A helical minibinder against ribosomal protein uS17

This site on small ribosomal subunit protein uS17 poses a mixed chemical problem. Its strands carry lysines and arginines among small hydrophobic side chains, and an adjoining loop exposes a valine and a tyrosine, so a binder has to accommodate positive charge and nonpolar surface side by side.

The target sequence: MSQRGNRKTQVGVVVSDKMDKTVVVRVSHLVKHPVYNKYIKRSVKYKAHDTDNSCKTGDRVLIVETRPLSKDKRWKVRQIIDRVE

The starting minibinder, of 91 residues: SNDEEDDREIREEDLLIELLRNLYRLQSLLRAIERFGERRKIREAERTMRRIRRVARRLKRVRTKSVRKNFRKLQAIIRKWNRRLQRAKAQ

Folding the sequences together gives this model.
């Protein structure tokens, strides 16, 4: 229950694939702000493990939260949703 | 590079969010002063407005189109709420 309830998923775009078995993924979501009363885009970058080095910059990927694989890497690529041609 | 441009866009998005957070705080302070007579909060409102002005100066130079568009809409609000604060100070 608690372990599965803590496994978050995110969808984002790969913005760097320069590292071995690691990609940087930009995740964007909309935040409704009470003063403005409109949705504002907010983005965050995550490092995600890419076991097969299969992701390329521009790919749209699904990442899942994992145990920390390193100090800054707590995500793993589960699926490449859309590839850039 | 694309990574450096992404970093700049994220920082500019965060700057807009910082402006909005401070505007929300100012709204709460102005309500407390105007509706409940909490004049002790005037100094905090002044500090919040100074922070808003500093952030707004930085937002004038941002390059991300969506951030620029949203900031332009907020400039009138900043002026209006500054006038509310000045009126409260004059009481």
């Amino acid at each position: 229950m608690s372990q599965r309830g803590n496994r978050k998923t995110q969808v984002g775009v790969v913005v760097s694939d320069k590292m071995d078995k690691t990609v940087v993924v930009r995740v964007s979501h909309l935040v409704k702000h009470p003063v403005y009363n409109k949705y504002i885009k907010r983005s965050v970058k995550y490092k995600a493990h890419d076991t097969d080095n299969s992701c390329k910059t521009g790919d749209r990927v699904l990442i899942v939260e994992t145990r920390p694989l390193s100090k800054d890497k707590r995500w793993k690529v589960r699926q490449i949703i859309d590839r850039v041609e | 590079s694309n990574d450096e441009e992404d970093d700049r866009e994220i920082r500019e998005e965060d700057l807009l969010i910082e402006l909005l957070r401070n505007l929300y705080r100012l709204q709460s302070l102005l309500r407390a002063i105007e509706r409940f007579g909490e004049r002790r909060k005037i100094r905090e409102a002044e500090r919040t407005m100074r922070r808003i002005r500093r952030v707004a100066r930085r937002l004038k130079r941002v390059r991300t189109k969506s951030v620029r568009k949203n900031f332009r809409k907020l400039q009138a609000i900043i002026r209006k709420w500054n006038r509310r604060l000045q009126r409260a100070k004059a009481q």

None of these binders has been made or assayed, and both structures and outcomes are computed. The binder's first helix runs along the target's strands, with acidic residues facing target Arg26 and Lys45, while its third helix meets the target loop at Val35 and Tyr36. Each round modifies the best design so far, the reference, and is judged against it.

Round 1, Asp3Glu/Asp6Ala, greatly improves predicted binding. Binder Asp3 has a salt bridge and a backbone hydrogen bond to target Lys45. The longer Glu3 keeps the bridge, lies against target Val15, Ser16 and Val24, and bonds backbone to backbone with Val15. Ala6 gives up a salt bridge to target Arg26 but stays on Val15. The start of the helix probably seats better, though neither change can take the credit alone. Both are carried forward.

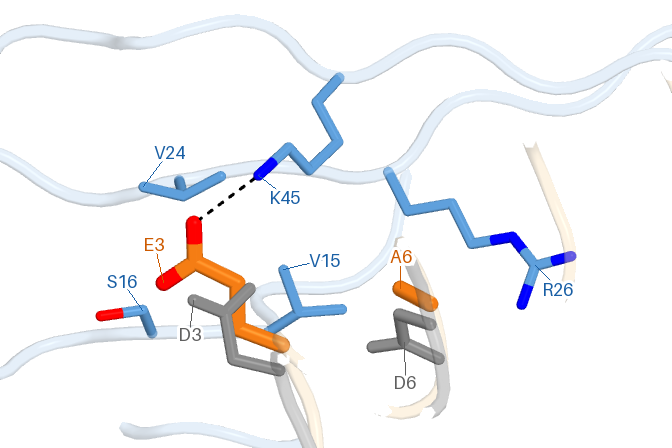
Asp3Glu/Asp6Ala near target Val15, Arg26 and Lys45, with old side chains gray, new ones orange and target residues blue. These views use one predicted model apiece and draw its polar contacts as dashes; the description keeps to bonds found in a majority of the models.

With Glu9Leu in place, the round 2 binder is predicted to fall far short of the reference. Glu9 rests against target Arg26 and pairs with its charge, whereas the variant cannot be placed reliably on the target. Leucine cannot form that salt bridge, the likely cause.

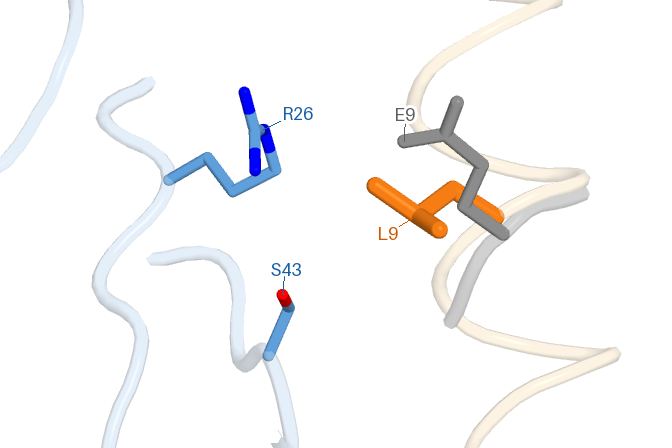
Glu9Leu beside target Arg26 and Ser43.

In round 3, Glu13Arg/Leu74Thr is computed to lower affinity sharply. Glu13 pairs with target Arg26 and hydrogen-bonds to both side chain and backbone of target Ser43, while Leu74 lies against target Tyr36. No dependable pose emerges. Arginine would bring positive charge into a basic patch and threonine would offer the ring less nonpolar surface, so either could be responsible.

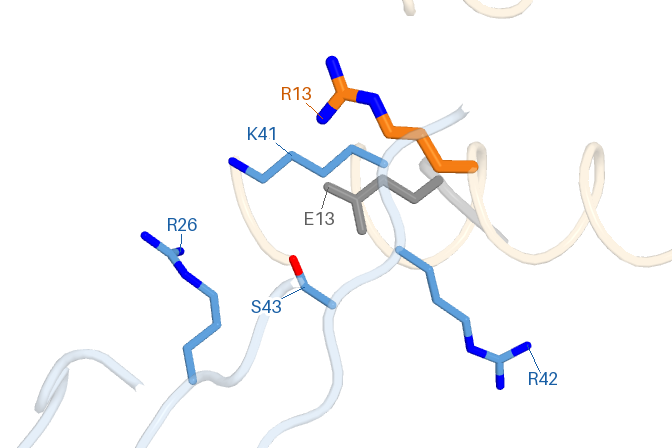
Glu13Arg among target Arg26, Lys41, Arg42 and Ser43.

The thing to know about Leu23Arg/Leu74Phe, in round 4, is that it greatly weakens the modelled interaction. In the reference, Leu23 grazes target Val35 and Leu74 meets target Tyr36. A charge beside the valine or a bulky ring against the tyrosine might disturb this end, but the variant's placement is too uncertain to say.

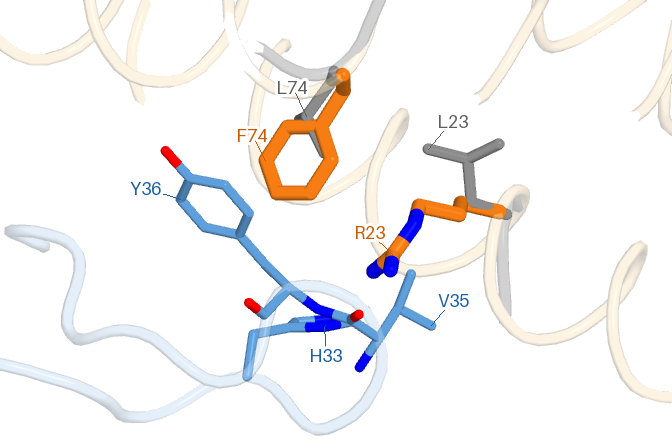
Leu23Arg/Leu74Phe laid onto the reference pose, near target His33, Val35 and Tyr36.

Round 5, Ile10Pro, severely reduces predicted binding. Ile10 covers the target strand at Ser43, Val44 and Lys45, and the variant has no convincing bound arrangement. Proline lacks the amide hydrogen a helix needs, so it probably distorts the backbone as well as removing that packing.

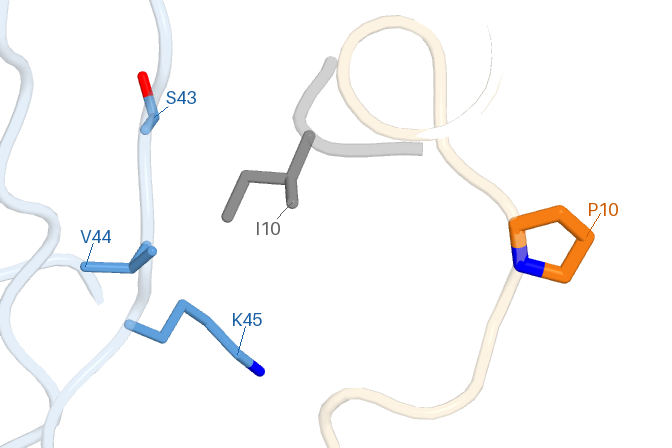
Ile10Pro laid onto the reference pose, over target Ser43, Val44 and Lys45.

With Tyr24Ser, in round 6, the binder is predicted to outperform the reference. The tyrosine sits on target Pro34 and Val35, whereas serine only brushes His33 and Val35, and binder Arg21 now lies near the like charge of target Arg42. These contacts do not explain the gain. The variant becomes the reference.

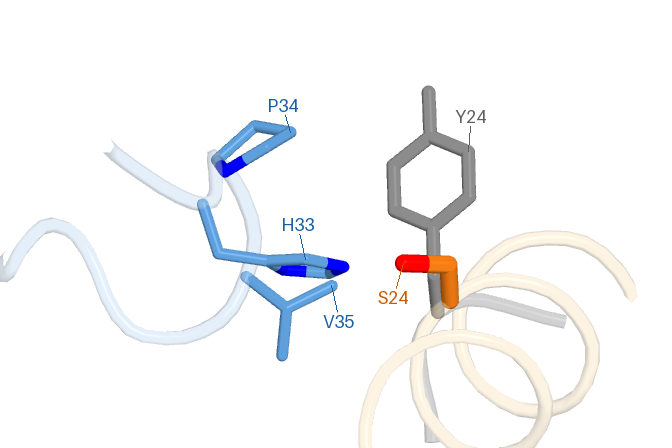
Tyr24Ser beside target His33, Pro34 and Val35.

Round 7's Glu13Phe/Asn70Ile comes out much lower in computed affinity. Phe13 leans on target Ile40 and Lys41 but loses the glutamate's bonds to Arg26 and Ser43. Ile70 still touches target Tyr36, without asparagine's hydrogen bond, and binder Leu20 and Leu74 come off that ring. A new salt bridge from Glu9 to target Lys41 apparently cannot repay these losses.

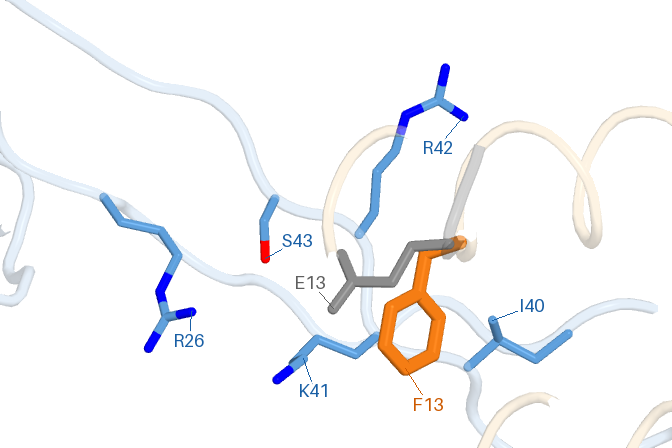
Glu13Phe near target Arg26, Ile40, Lys41 and Ser43.

In round 8, Ile10Met/Ser24Tyr greatly weakens the predicted interaction. Met10 covers the same target residues as isoleucine, Ser43 to Lys45, and Tyr24 returns to target Pro34 and Val35. Undoing the serine change presumably costs something. Flexible methionine may also fit the strand less snugly, though the contacts show no such difference.

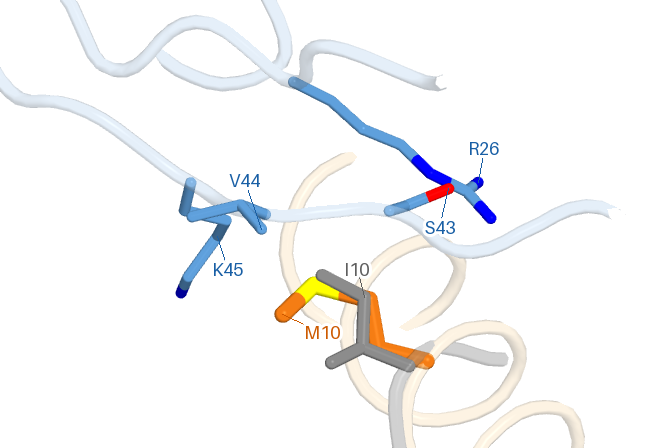
Ile10Met near target Arg26, Ser43, Val44 and Lys45.

What Glu13His/Leu20Asn does to predicted binding in round 9 is cut it drastically. Histidine removes the negative charge facing target Arg26 and Ser43, and asparagine puts a polar amide where Leu20 nestles among target His33, Tyr36 and Ile40. Both are plausible liabilities, but there is no trustworthy pose in which to examine them.

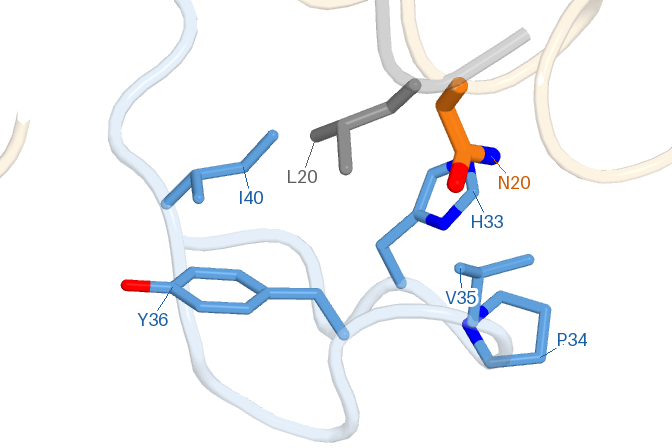
Leu20Asn laid onto the reference pose, near target His33, Tyr36 and Ile40.

Carrying Ile17Phe/Lys73Gly, the round 10 binder is predicted to beat the reference. Ile17 reaches only target Ile40, whereas the phenyl ring spans Val31, His33, Ile40 and Arg42. Gly73 gives up most of its contact with target Tyr36 but removes a positive charge near target Lys38, and binder Asp14 gains a salt bridge to target Arg42. Broader packing and reduced repulsion could both contribute, and both changes enter the reference.

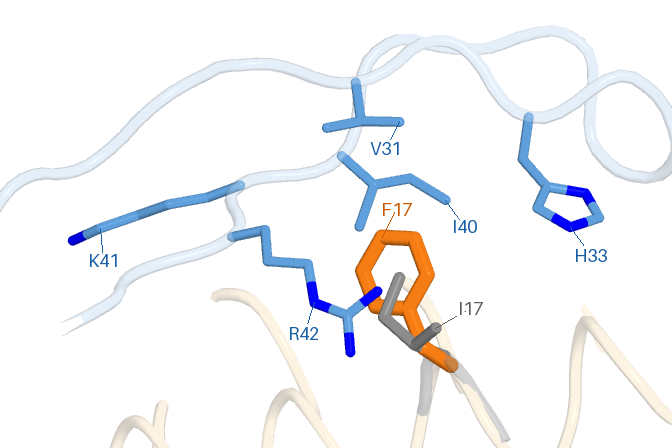
Ile17Phe against target Val31, His33, Ile40 and Arg42.

Round 11's Glu13Asp is predicted to lower affinity. In the current reference, Glu13 lies against target Arg42 and Ser43, bonding to the serine's backbone and hydroxyl. Aspartate keeps the backbone bond and the Arg42 contact but loses the rest. Since the charge is unchanged, reach seems to matter here.

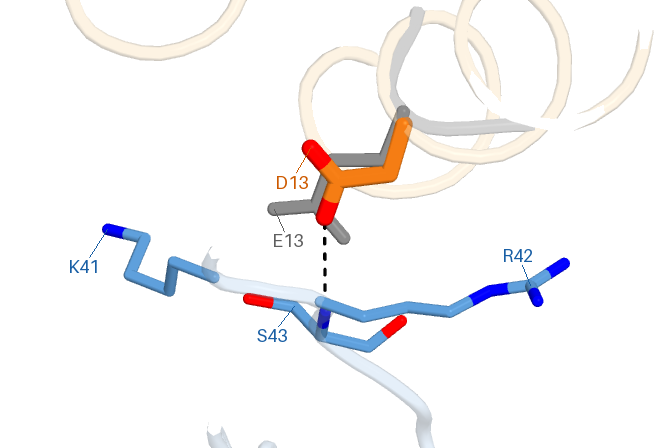
Glu13Asp beside target Lys41, Arg42 and Ser43.

Glu13Tyr/Leu23Val, in round 12, leaves the modelled interaction far weaker. Tyr13 stretches along target Lys41, Arg42 and Ser43 but makes neither hydrogen bond to the serine. Val23 touches target Val35 as leucine does, so suspicion falls mainly on position 13, although the pair does not isolate it.

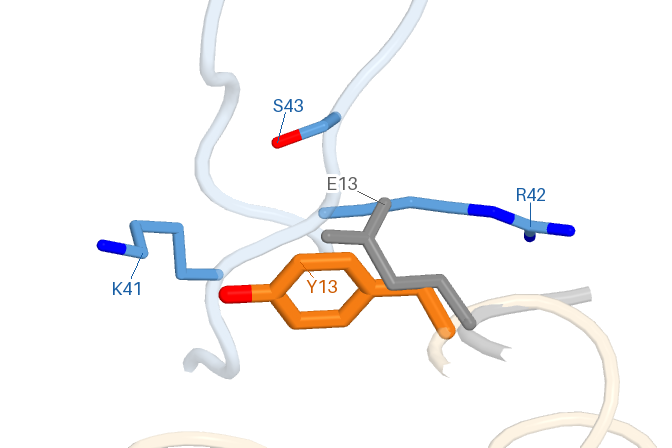
Glu13Tyr beside target Lys41, Arg42 and Ser43.

In round 13, Asp14Glu does essentially nothing to predicted binding. Either acid forms the salt bridge with target Arg42, whose long, flexible side chain can probably absorb the difference in length. The reference keeps Asp14.

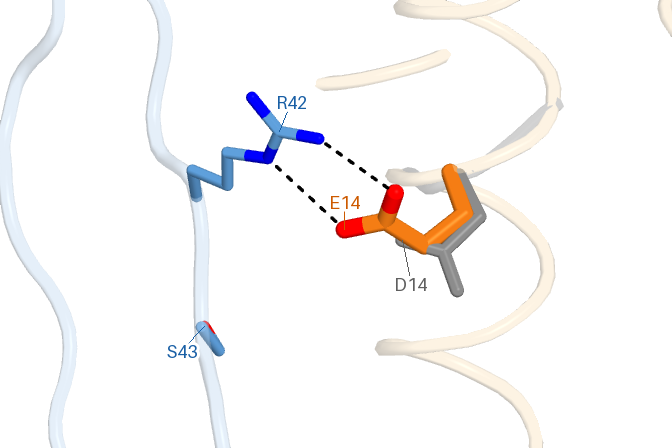
Asp14Glu near target Arg42 and Ser43.

With Ser24Lys/Trp81Phe in place, the round 14 binder is predicted to match the reference. Lys24 makes fuller contact with the target loop than serine, at Pro34 and Val35, and Phe81 takes over tryptophan's contact with Val35. Binder Leu20 gains contacts with target His33 and Ile40, while Phe17 leaves His33 and Leu23 leaves Val35. The shifts may cancel, and neither change is kept.

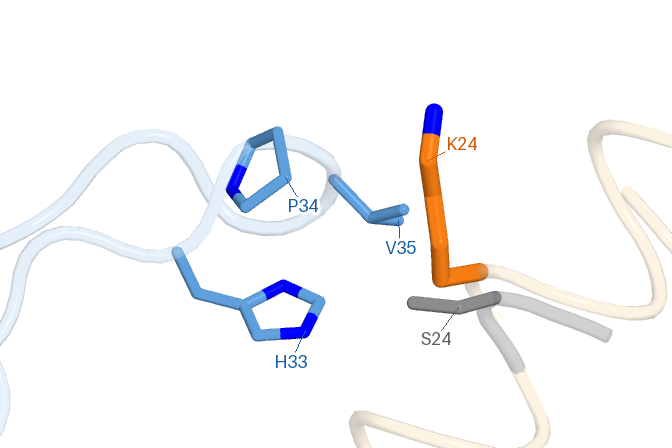
Ser24Lys beside target His33, Pro34 and Val35.

Round 15's Asn2Pro/Asp7Tyr brings a large drop in computed affinity. Pro2 loses asparagine's hold on target Val15 and Thr57, and Tyr7 replaces a salt bridge to target Lys45 with simple packing. Binder Glu3 also switches from Lys45 to target Lys18. Lys45 thus loses both acidic partners, a likely part of the cost.

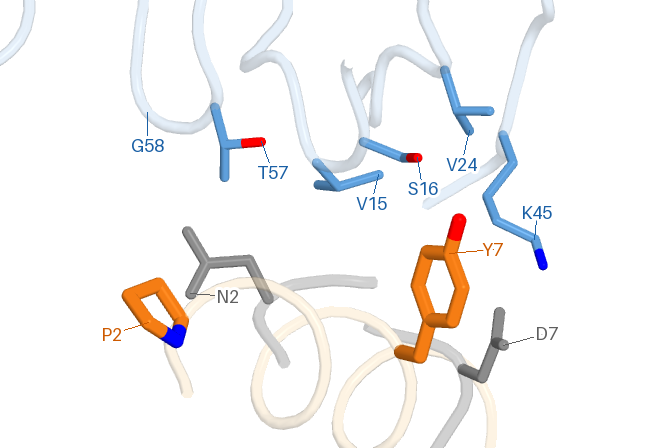
Asn2Pro/Asp7Tyr near target Val15, Lys45 and Thr57.

Ile77Leu, in round 16, leaves the predicted interaction about where it is. Ile77 only skims target Val35 and Tyr36, and leucine skims Val35 alone, while binder Leu23 slips off that valine. So peripheral a swap seems to matter little, and Ile77 stays.

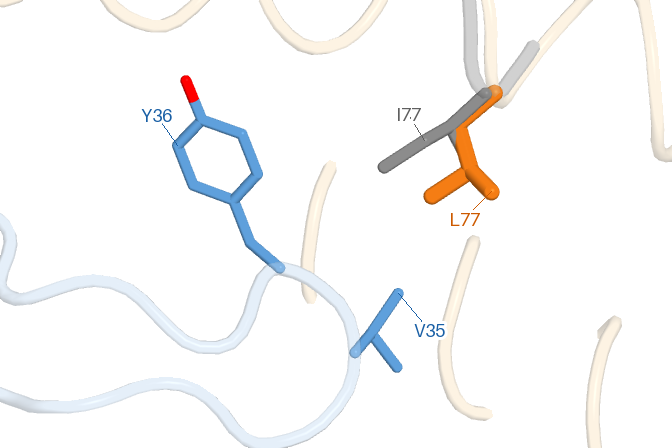
Ile77Leu near target Val35 and Tyr36.

Round 17, Phe17Ser/Leu20Asn, reduces predicted binding steeply. Phe17 covers the target patch around Val31 and Ile40, and Leu20 touches target His33. With small polar residues at both positions, no reliable complex is found, probably because the hydrophobic middle of the interface is gone.

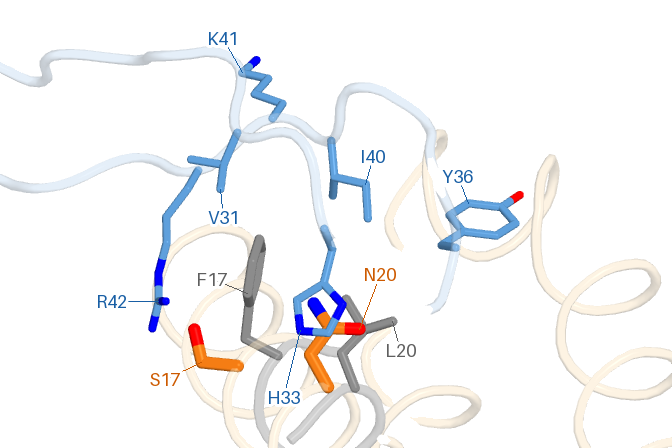
Phe17Ser/Leu20Asn laid onto the reference pose, near target Val31, His33 and Ile40.

With Asn2Ile/Ser24Trp, in round 18, predicted binding is level with the reference. Ile2 touches target Val15 and Thr57 just as asparagine does, while Trp24 spreads over target His33, Pro34 and Val35, and Glu13 regains its bridge to target Arg26. The added contact brings no evident net benefit, and the reference stands.

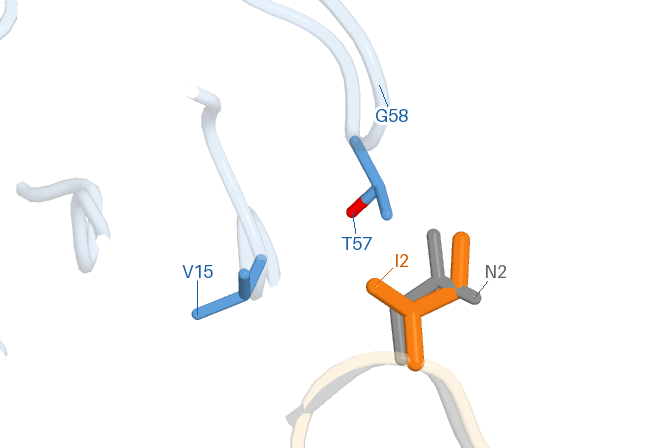
Asn2Ile near target Val15, Thr57 and Gly58.

In round 19, Glu3Tyr/Glu9Lys is predicted to lower affinity greatly. Tyr3 touches only target Ser16, losing the backbone bond to Val15 and the bridge to Lys45. Lys9 makes no lasting contact where glutamate pairs with target Arg26, and may be repelled by it. Losing both acids probably loosens this end of the helix.

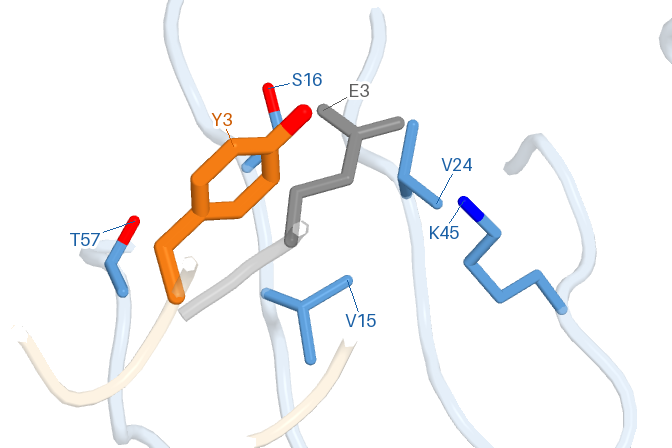
Glu3Tyr near target Val15, Ser16 and Lys45.

The best design overall comes from round 10. It carries Asp3Glu/Asp6Ala/Ile17Phe/Tyr24Ser/Lys73Gly, has a confidently modelled interface, and ranks far above the start in predicted binding.

Its sequence: SNEEEADREIREEDLLFELLRNLSRLQSLLRAIERFGERRKIREAERTMRRIRRVARRLKRVRTKSVRKNFRGLQAIIRKWNRRLQRAKAQ

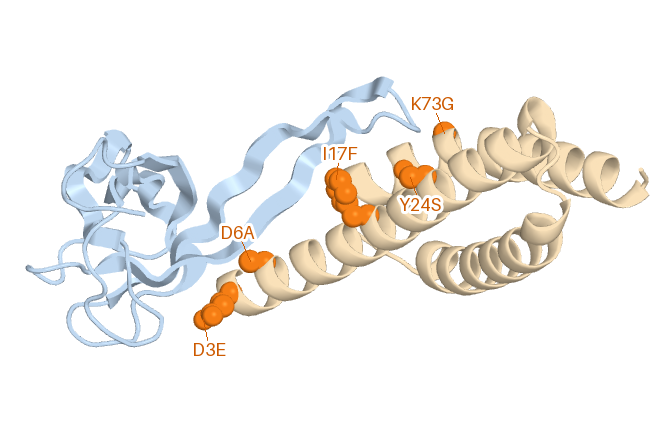
The final complex, with the target pale blue, the binder pale orange and side chains that differ from the start as orange spheres.

The predictions favor a first helix that is acidic along the target's basic strands: Glu3 and Asp7 for target Lys45, Glu9 for target Arg26, and either acid at 14 for target Arg42. Position 13 prefers glutamate, which reaches both backbone and hydroxyl of target Ser43 where even aspartate falls short. Among and beyond these acids, the favored design sets Ala6 on target Val15, Ile10 on the strand, Phe17 across target Val31 and Ile40, and Leu20 on target His33. Binder Asn70, Leu74 and Trp81 meet the target's Val35 and Tyr36 loop, though their separate contributions are unresolved.

The rim looks more forgiving. Serine does better than tyrosine at binder position 24, yet lysine and tryptophan are tolerated in paired changes, as is phenylalanine at 81. The predictions argue against removing or reversing the acids at 3, 7, 9 and 13, putting proline within the helix, and making 17 and 20 polar together.